Engineer: A lone phenylalanine sits among mostly polar and charged side chains at this site on the target, a pentapeptide repeat-containing protein from Angelakisella massiliensis.

The target sequence is: MADLIREEYSTFSPEHPVPETMEGARFYHCVFRGLELEEIQWKNCVFDSCLFPFTRFRGGVLEQCGLLNCVFENSVFFNTTLIRCKCTGSNFSGAKRTALTFQGGDYSYCSLEQSVFRKADLSGVIFRCADLRQSDLRQADLTGADLTSALLQQTDLTGADLREAKVEGVDFRQVKMKNTRIGLEQAVEIARSMGCVLE

The starting design, a helical minibinder of 80 residues, is: NEDDEKRIERLIDRIAILVKQMVNNDDDDEEFKEYMRELIKELKEKFGLTLEEIIEKLKEKLGDKVSDEDIEKVVKKIMQ

Computed backbone of the complex, before any changes:
């Protein structure tokens, strides 16, 4: 059997770095402080309850990784791609998110305020109970996405596509919806959020 | 070799993402420009690609997502 990295309560830094290529690694309650992560290739890794203070992700790919209840305070994502990751409960709000790309994945309960996803392909992405307030989602493809109970106040959905998206529990009253494509199921929930009683 | 081709493809993918970001958001951040220059420089110096070959690979990668004209404008602006 291959030896897998498993760390608990460890602190990583420029003096004690992590490999730029990892598969199957597990980190629990670890701190990744001040790292300059260039061109990482992390596959099937789990980061559970980890902190990434002052860590910069420049390029690279995380594929099928778990980022569970992680905090990215004073972090920078720059041209990083997450492919089918599960990021349940993670807080991205303290990070600069420049060209951060989601390809599928589950961002349930994430803090993602002020995200920029103009024209992004977010089809089928799970944002259940995510905080997306004050985000730019203009012309994004959200077809089939799960936005159940997501926070969207002050978010711009102008020209976005919400057909087949799950939008139960969303309050649309402070959401820009000009030219937003919707189906009947979404129209019902939009009307309910406005106080309508549907019969 | 196969390792070189994989590295070239990854570099092109990252540049494509940045080009799309700059076009979609009209973003002129100096950090974007510097990073893109680093990636293009690696393609040229380590792998021998010409700027024209890089632009053609970007056009193939981006397809209909970014116009050919916009791709050329962004790359040429960066390399000034």
């Amino acid at each position: 059997m291959a030896d897998l990295i498993r760390e608990e309560y460890s602190t990583f830094s420029p003096e004690h770095p992590v490999p730029e290529t990892m598969e199957g690694a597990r980190f629990y309650h670890c701190v990744f402080r001040g790292l300059e992560l260039e061109e990482i290739q992390w596959k099937n890794c789990v980061f559970d309850s980890c902190l990434f203070p002052f860590t910069r992700f420049r390029g690279g790919v995380l594929e099928q990784c778990g980022l569970l209840n992680c905090v990215f305070e004073n972090s920078v994502f720059f041209n990083t791609t997450l492919i089918r990751c599960k990021c349940t409960g993670s807080n991205f709000s303290g990070a600069k998110r420049t060209a951060l790309t989601f390809q599928g994945g589950d961002y349930s309960y994430c803090s993602l305020e002020q995200s920029v996803f103009r024209k992004a392909d977010l089809s089928g992405v799970i944002f259940r109970c995510a905080d997306l307030r004050q985000s730019d989602l203009r012309q994004a493809d959200l077809t089939g996405a799960d936005l159940t109970s997501a926070l969207l106040q002050q978010t711009d959905l102008t020209g976005a596509d919400l057909r087949e998206a799950k939008v139960e529990g969303v309050d649309f009253r402070q959401v820009k919806m000009k030219n937003t494509r919707i189906g009947l199921e979404q129209a019902v929930e939009i009307a309910r959020s406005m106080g309508c009683v549907l019969e | 070799n196969e390792d070189d081709e994989k590295r070239i493809e990854r570099l092109i993918d990252r540049i494509a993402i940045l080009v799309k970001q700059m076009v979609n958001n009209d973003d002129d951040d100096e950090e974007f420009k510097e990073y893109m220059r680093e990636l293009i420089k690696e393609l040229k110096e380590k792998f021998g690609l010409t700027l024209e070959e890089i632009i053609e690979k970007l056009k193939e990668k981006l397809g209909d997502k970014v116009s050919d004209e916009d791709i050329e404008k962004v790359v040429k602006k960066i390399m000034q």

How do we judge its mutants?

Analyst: Every structure and binding outcome here is a computational prediction, not a measurement. We compare each mutant with the template, the best design so far. That phenylalanine is target Phe78, and the starting binder has no reliable placement near it or elsewhere.

Engineer: What happens with Arg10 to Ile and Arg14 to Ile, in the binder's first helix?

Analyst: Predicted affinity falls, so the template stays. Both substitutions trade positive charge for a branched hydrocarbon, but neither design docks convincingly enough for contacts to explain the result.

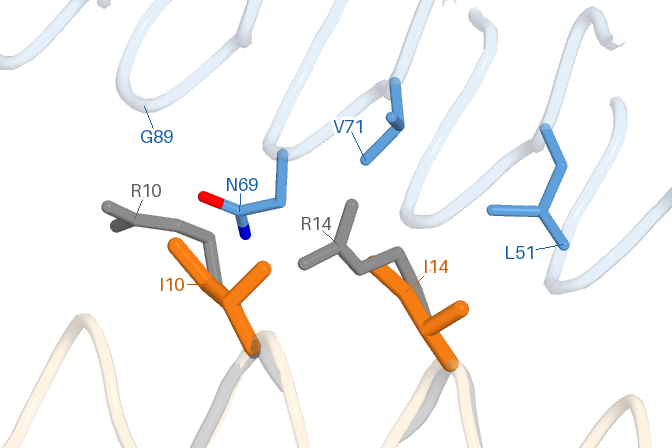
Arg10 to Ile and Arg14 to Ile are overlaid near target Leu51, Asn69 and Val71, with old side chains gray, new ones orange and target residues blue. Dashes in these pictures mark polar contacts in a single prediction; only those that persist from model to model count as bonds in the text.

Engineer: And Asn24 to Arg in the first helix, with Phe32 to Tyr in the second?

Analyst: This mutant is expected to be a weaker binder and is dropped. Its placement remains uncertain, leaving no contacts to interpret.

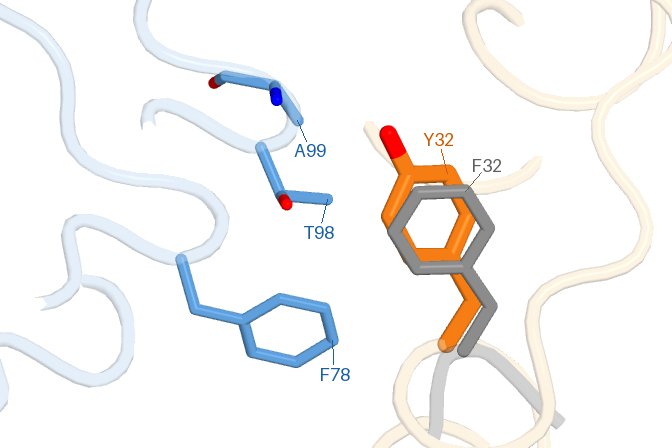
Phe32 to Tyr is shown beside target Phe78, Thr98 and Ala99.

Engineer: What about Arg10 to Phe with Leu11 to Arg?

Analyst: Predicted affinity rises, and this becomes the template. A defined interface appears: Phe10 rests against target Glu39 and Gln41, while Arg11 forms a salt bridge with that glutamate. Shifting the positive charge along the helix and putting a ring in its place plausibly suits this patch, though neither substitution is tested alone.

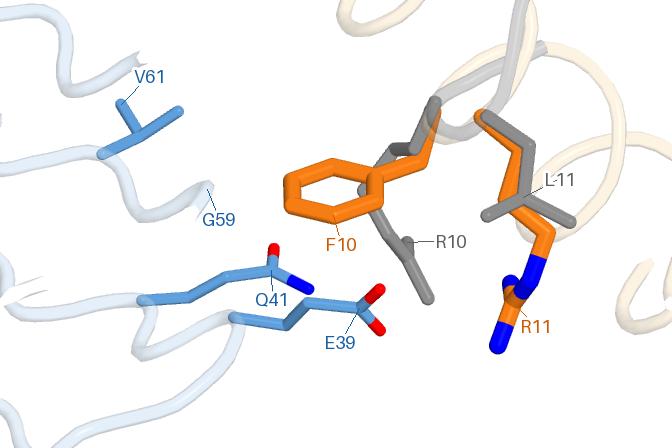
Arg10 to Phe and Leu11 to Arg appear with target Glu39, Gln41, Gly59 and Val61.

Engineer: How does Arg14 to Tyr with Asn24 to Arg fare?

Analyst: Predicted affinity falls sharply, so neither is kept. In the template, Arg14 lies against target Gly59 and hydrogen bonds to Thr81 and the backbone of Gly60 and Asn79, while binder Asn24 touches target Lys119. The mutant has no dependable placement, perhaps because tyrosine cannot reproduce arginine's spread of hydrogen bond donors.

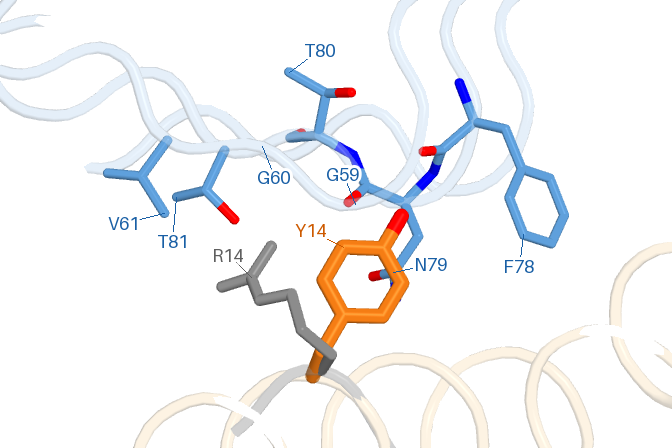
Arg14 to Tyr is overlaid near target Gly59, Gly60, Asn79 and Thr81.

Engineer: And Phe10 to Asn with Tyr35 to Phe?

Analyst: The pair is predicted to destabilize the complex greatly and is discarded. Tyr35, in the second helix, hydrogen bonds to target Glu39 and leans on Arg58, Phe78 and Asn79. Removing its hydroxyl along with the ring of binder Phe10 takes partners away from target Glu39, which may be why docking becomes uncertain.

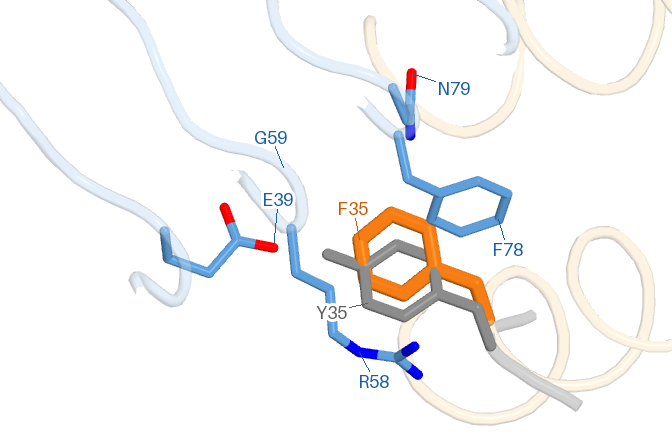
Tyr35 to Phe is shown with target Glu39, Arg58, Phe78 and Asn79.

Engineer: What do Arg14 to Glu and Leu18 to Phe do?

Analyst: Predicted affinity decreases steeply, and the template stands. No clear binding arrangement survives. Glutamate reverses the charge and cannot donate arginine's hydrogen bonds, while phenylalanine may crowd the spot where Leu18 meets target Phe78 and Asn79.

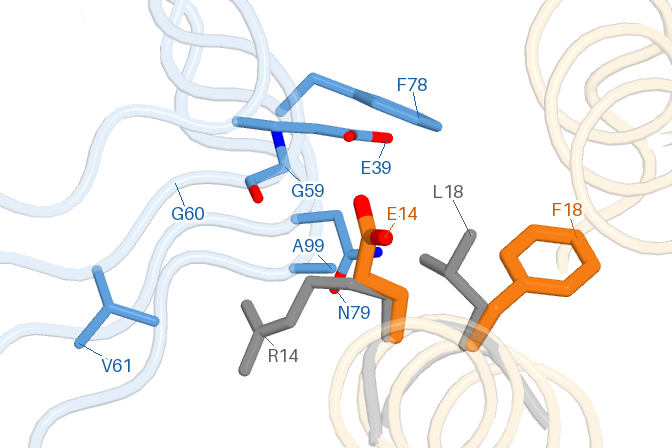
Arg14 to Glu and Leu18 to Phe are overlaid near target Gly59, Gly60, Phe78 and Asn79.

Engineer: Suppose we take Leu18 to Gln and Tyr35 to Trp?

Analyst: A weaker binder is expected, so we keep neither. Both original side chains touch target Phe78 and Asn79, and the mutant cannot be placed reliably. A polar amide and a larger ring may each fit that surface less well.

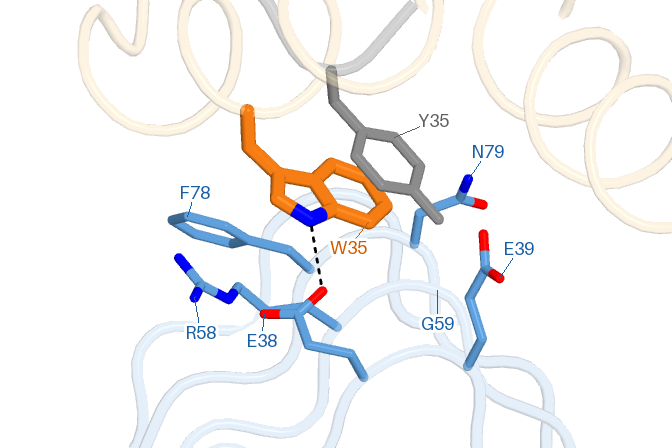
Tyr35 to Trp appears beside target Glu39, Arg58, Phe78 and Asn79.

Engineer: What about Phe10 to Ile with Asn24 to Asp?

Analyst: Predicted affinity falls a long way, leaving the template unchanged. With docking uncertain, the old contacts with target Glu39, Gln41 and Lys119 have no clear replacements. Isoleucine may be a poor stand-in for a flat ring, but the aspartate could also contribute.

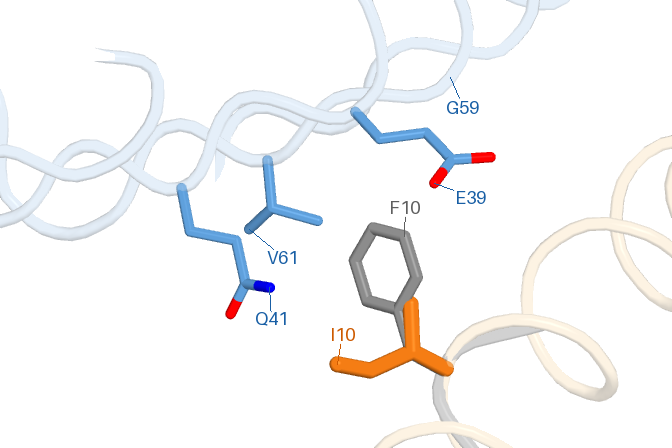
Phe10 to Ile is overlaid near target Glu39, Gln41, Gly59 and Val61.

Engineer: And Phe32 to Ile by itself?

Analyst: Predicted affinity increases greatly, and Ile32 enters the template. It touches target Phe78 and Thr98 just as the ring does, while binder Leu18 loses contact with that phenylalanine. The smaller, branched side chain may seat the helix better, though the contacts alone do not explain so large a gain.

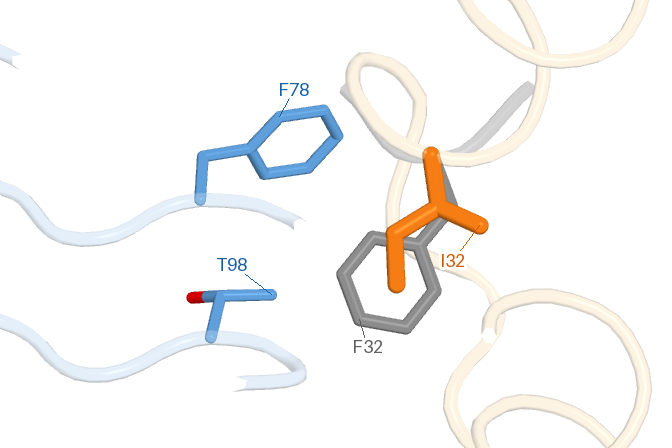
Phe32 to Ile is shown against target Phe78 and Thr98.

Engineer: What follows from Asn24 to Asp with Ile78 to Val, in the binder's fourth helix?

Analyst: They are predicted to stabilize the complex, and both carry forward. Asp24 retains the contact with target Lys119 and adds a backbone hydrogen bond to Arg118. Binder Lys20 also gains a hydrogen bond to the backbone of target Lys119. Binder position 78 makes no lasting contact either way, so an acid near basic residues is the likelier cause. That also points toward Ile10 in the earlier loss.

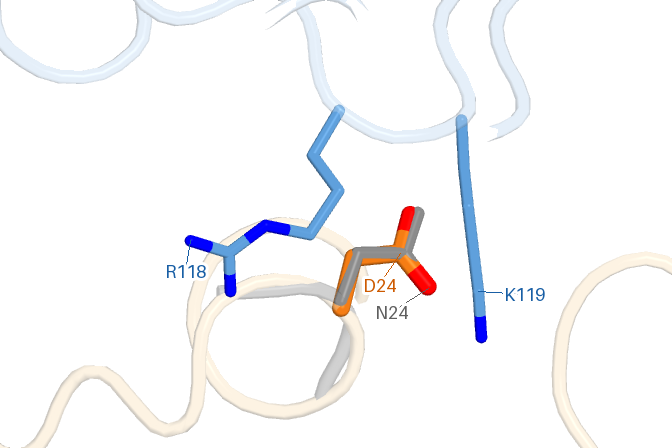
Asn24 to Asp appears with target Arg118 and Lys119.

Engineer: How about Ile17 to Val and Gln21 to His, in the first helix?

Analyst: This mutant is expected to be a stronger binder and becomes the template. Position 17 still only grazes target Asn79, Thr81, Ala99 and Thr101, and binder His21 takes over glutamine's contact with target Ala99. These unchanged contacts offer no explanation.

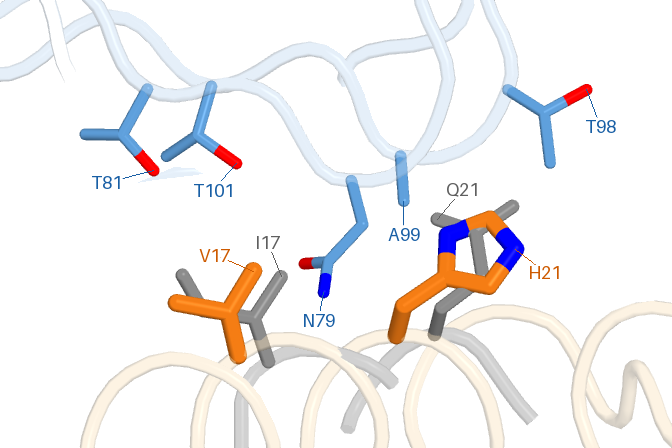
Ile17 to Val and Gln21 to His are shown near target Asn79, Thr81, Ala99 and Thr101.

Engineer: And Leu18 to Met with Ile32 to Val?

Analyst: Predicted affinity decreases, so both are dropped. Met18 reaches beyond target Asn79 to Phe78 and Ala99, but the shorter Val32 loses target Thr98. Binder Tyr35 also switches its hydrogen bond from target Glu39 to Asn79 and leaves Gly59. Methionine's added reach apparently does not compensate.

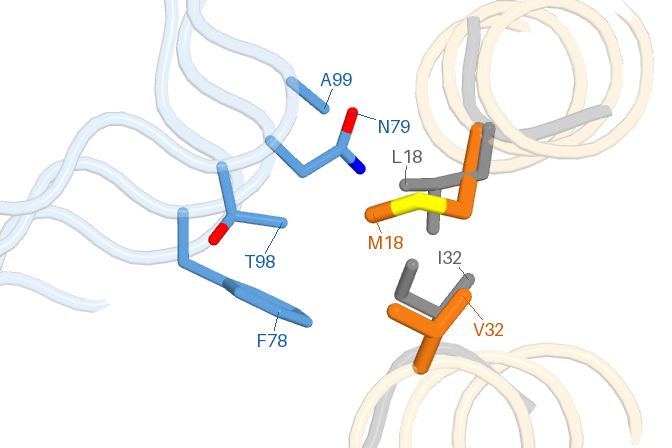
Leu18 to Met and Ile32 to Val appear with target Phe78, Asn79, Thr98 and Ala99.

Engineer: What do Arg14 to Ala and Val17 to Tyr give?

Analyst: A much weaker binder is expected, and the template holds. The mutant lacks a trustworthy placement. Alanine removes arginine's side-chain hydrogen bonds to target Gly60, Asn79 and Thr81, and tyrosine may be too bulky where valine only brushes the surface.

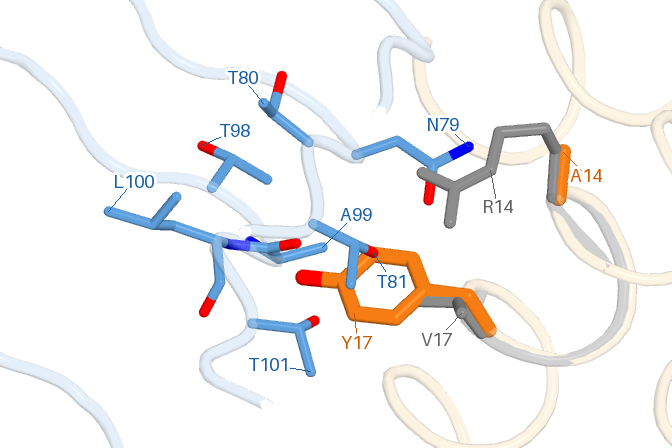
Arg14 to Ala and Val17 to Tyr are overlaid near target Asn79, Thr81, Ala99 and Thr101.

Engineer: What about Leu18 to Ile with Tyr35 to Phe?

Analyst: Predicted affinity falls sharply, and neither is retained. Ile18 still touches target Asn79, and Phe35 lies against target Arg58, Gly59, Phe78 and Asn79, but the hydrogen bond to Glu39 is gone. Either the missing hydroxyl or isoleucine's branching near the helix backbone could be responsible.

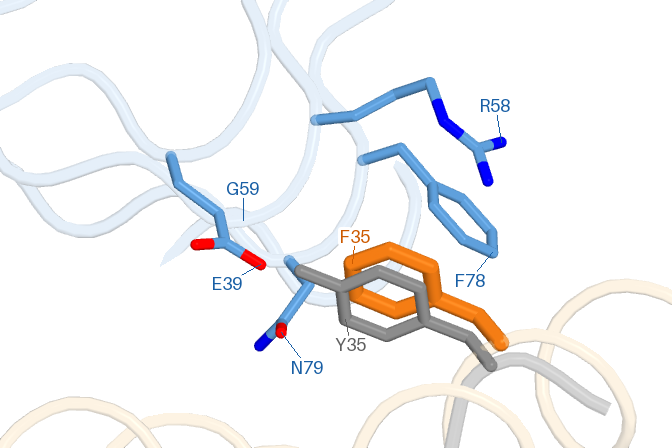
Tyr35 to Phe is shown among target Glu39, Arg58, Gly59, Phe78 and Asn79.

Engineer: And Asn25 to Val in the first helix, with Glu42 to Lys in the second?

Analyst: Predicted affinity rises, and both join the template. Where Asn25 only skims target Val116 and Arg118, Val25 nestles against the valine and makes a backbone hydrogen bond to the arginine. Binder Lys42 replaces a likely repulsion from target Glu39 with a salt bridge. Binder Tyr35 loses its hydrogen bond to that glutamate, so that bond seems dispensable here.

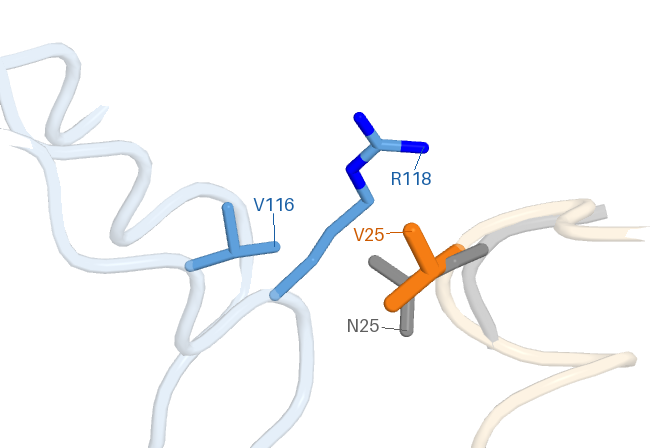
Asn25 to Val appears beside target Val116 and Arg118.

Engineer: How does Arg14 to Leu with Ile32 to Phe fare?

Analyst: It is predicted to destabilize the complex severely and is set aside. Docking again becomes unreliable. Leucine cannot supply arginine's side-chain hydrogen bonds, and restoring Phe32 undoes a favorable substitution beside target Phe78 and Thr98, so both probably hurt.

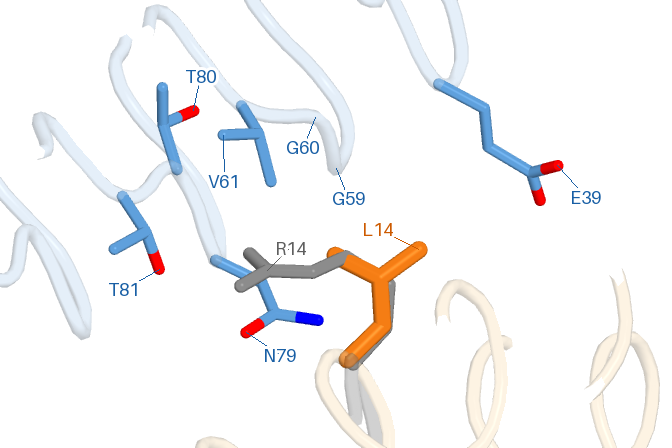
Arg14 to Leu is shown with target Gly59, Gly60, Val61, Asn79 and Thr81.

Engineer: And Asp3 to Glu in the first helix, with Asp29 to Ser in a loop?

Analyst: Predicted affinity is essentially unchanged, so the template stays. Neither position holds a steady contact before or after. Binder Glu31 loses its salt bridge to target Arg56 at no evident net cost.

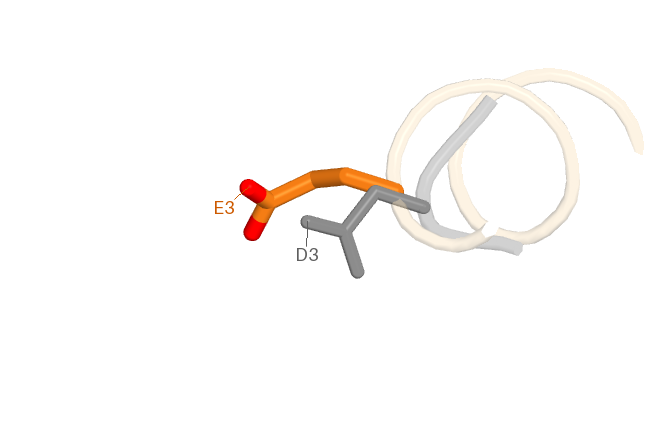
Asp3 to Glu is shown with no target residue close enough to draw.

Engineer: Which design comes out best overall?

Analyst: The template carrying Phe10, Arg11, Val17, His21, Asp24, Val25, Ile32, Lys42 and Val78. Its predicted affinity is far above that of the start, and its interface is modelled with confidence.

Its sequence is: NEDDEKRIEFRIDRIAVLVKHMVDVDDDDEEIKEYMRELIKKLKEKFGLTLEEIIEKLKEKLGDKVSDEDIEKVVKKVMQ

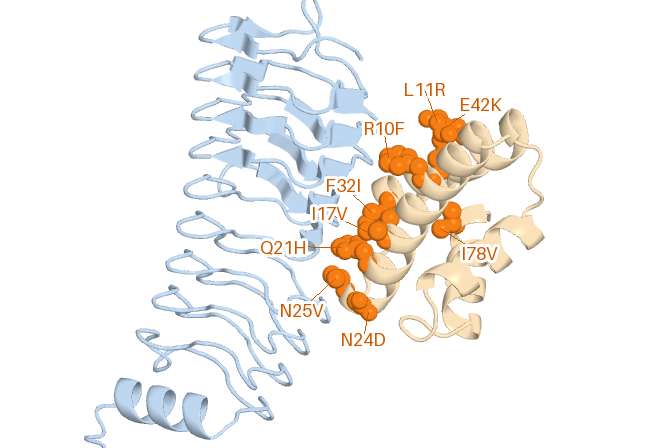
The final complex shows the target in pale blue and the binder in pale orange, with substituted side chains as orange spheres.

Engineer: So what does this target want from a binder?

Analyst: The predictions favor an arginine at binder position 14, hydrogen bonding to target Thr81 and the backbone of Gly60 and Asn79. Around target Glu39, they favor a ring at binder position 10 and positive charges at 11 and 42. The patch around target Phe78 and Asn79 suits binder Leu18, Tyr35 and especially Ile32, the only substitution tested alone. Near target Val116, Arg118 and Lys119, the preference is for an acid at binder position 24 and a small hydrophobic side chain at 25.

They disfavor replacing binder Arg14, Phe10, Leu18 or Tyr35, and leaving an acid at 42, although that evidence comes from paired substitutions. An aromatic ring at binder position 32 also looks best avoided.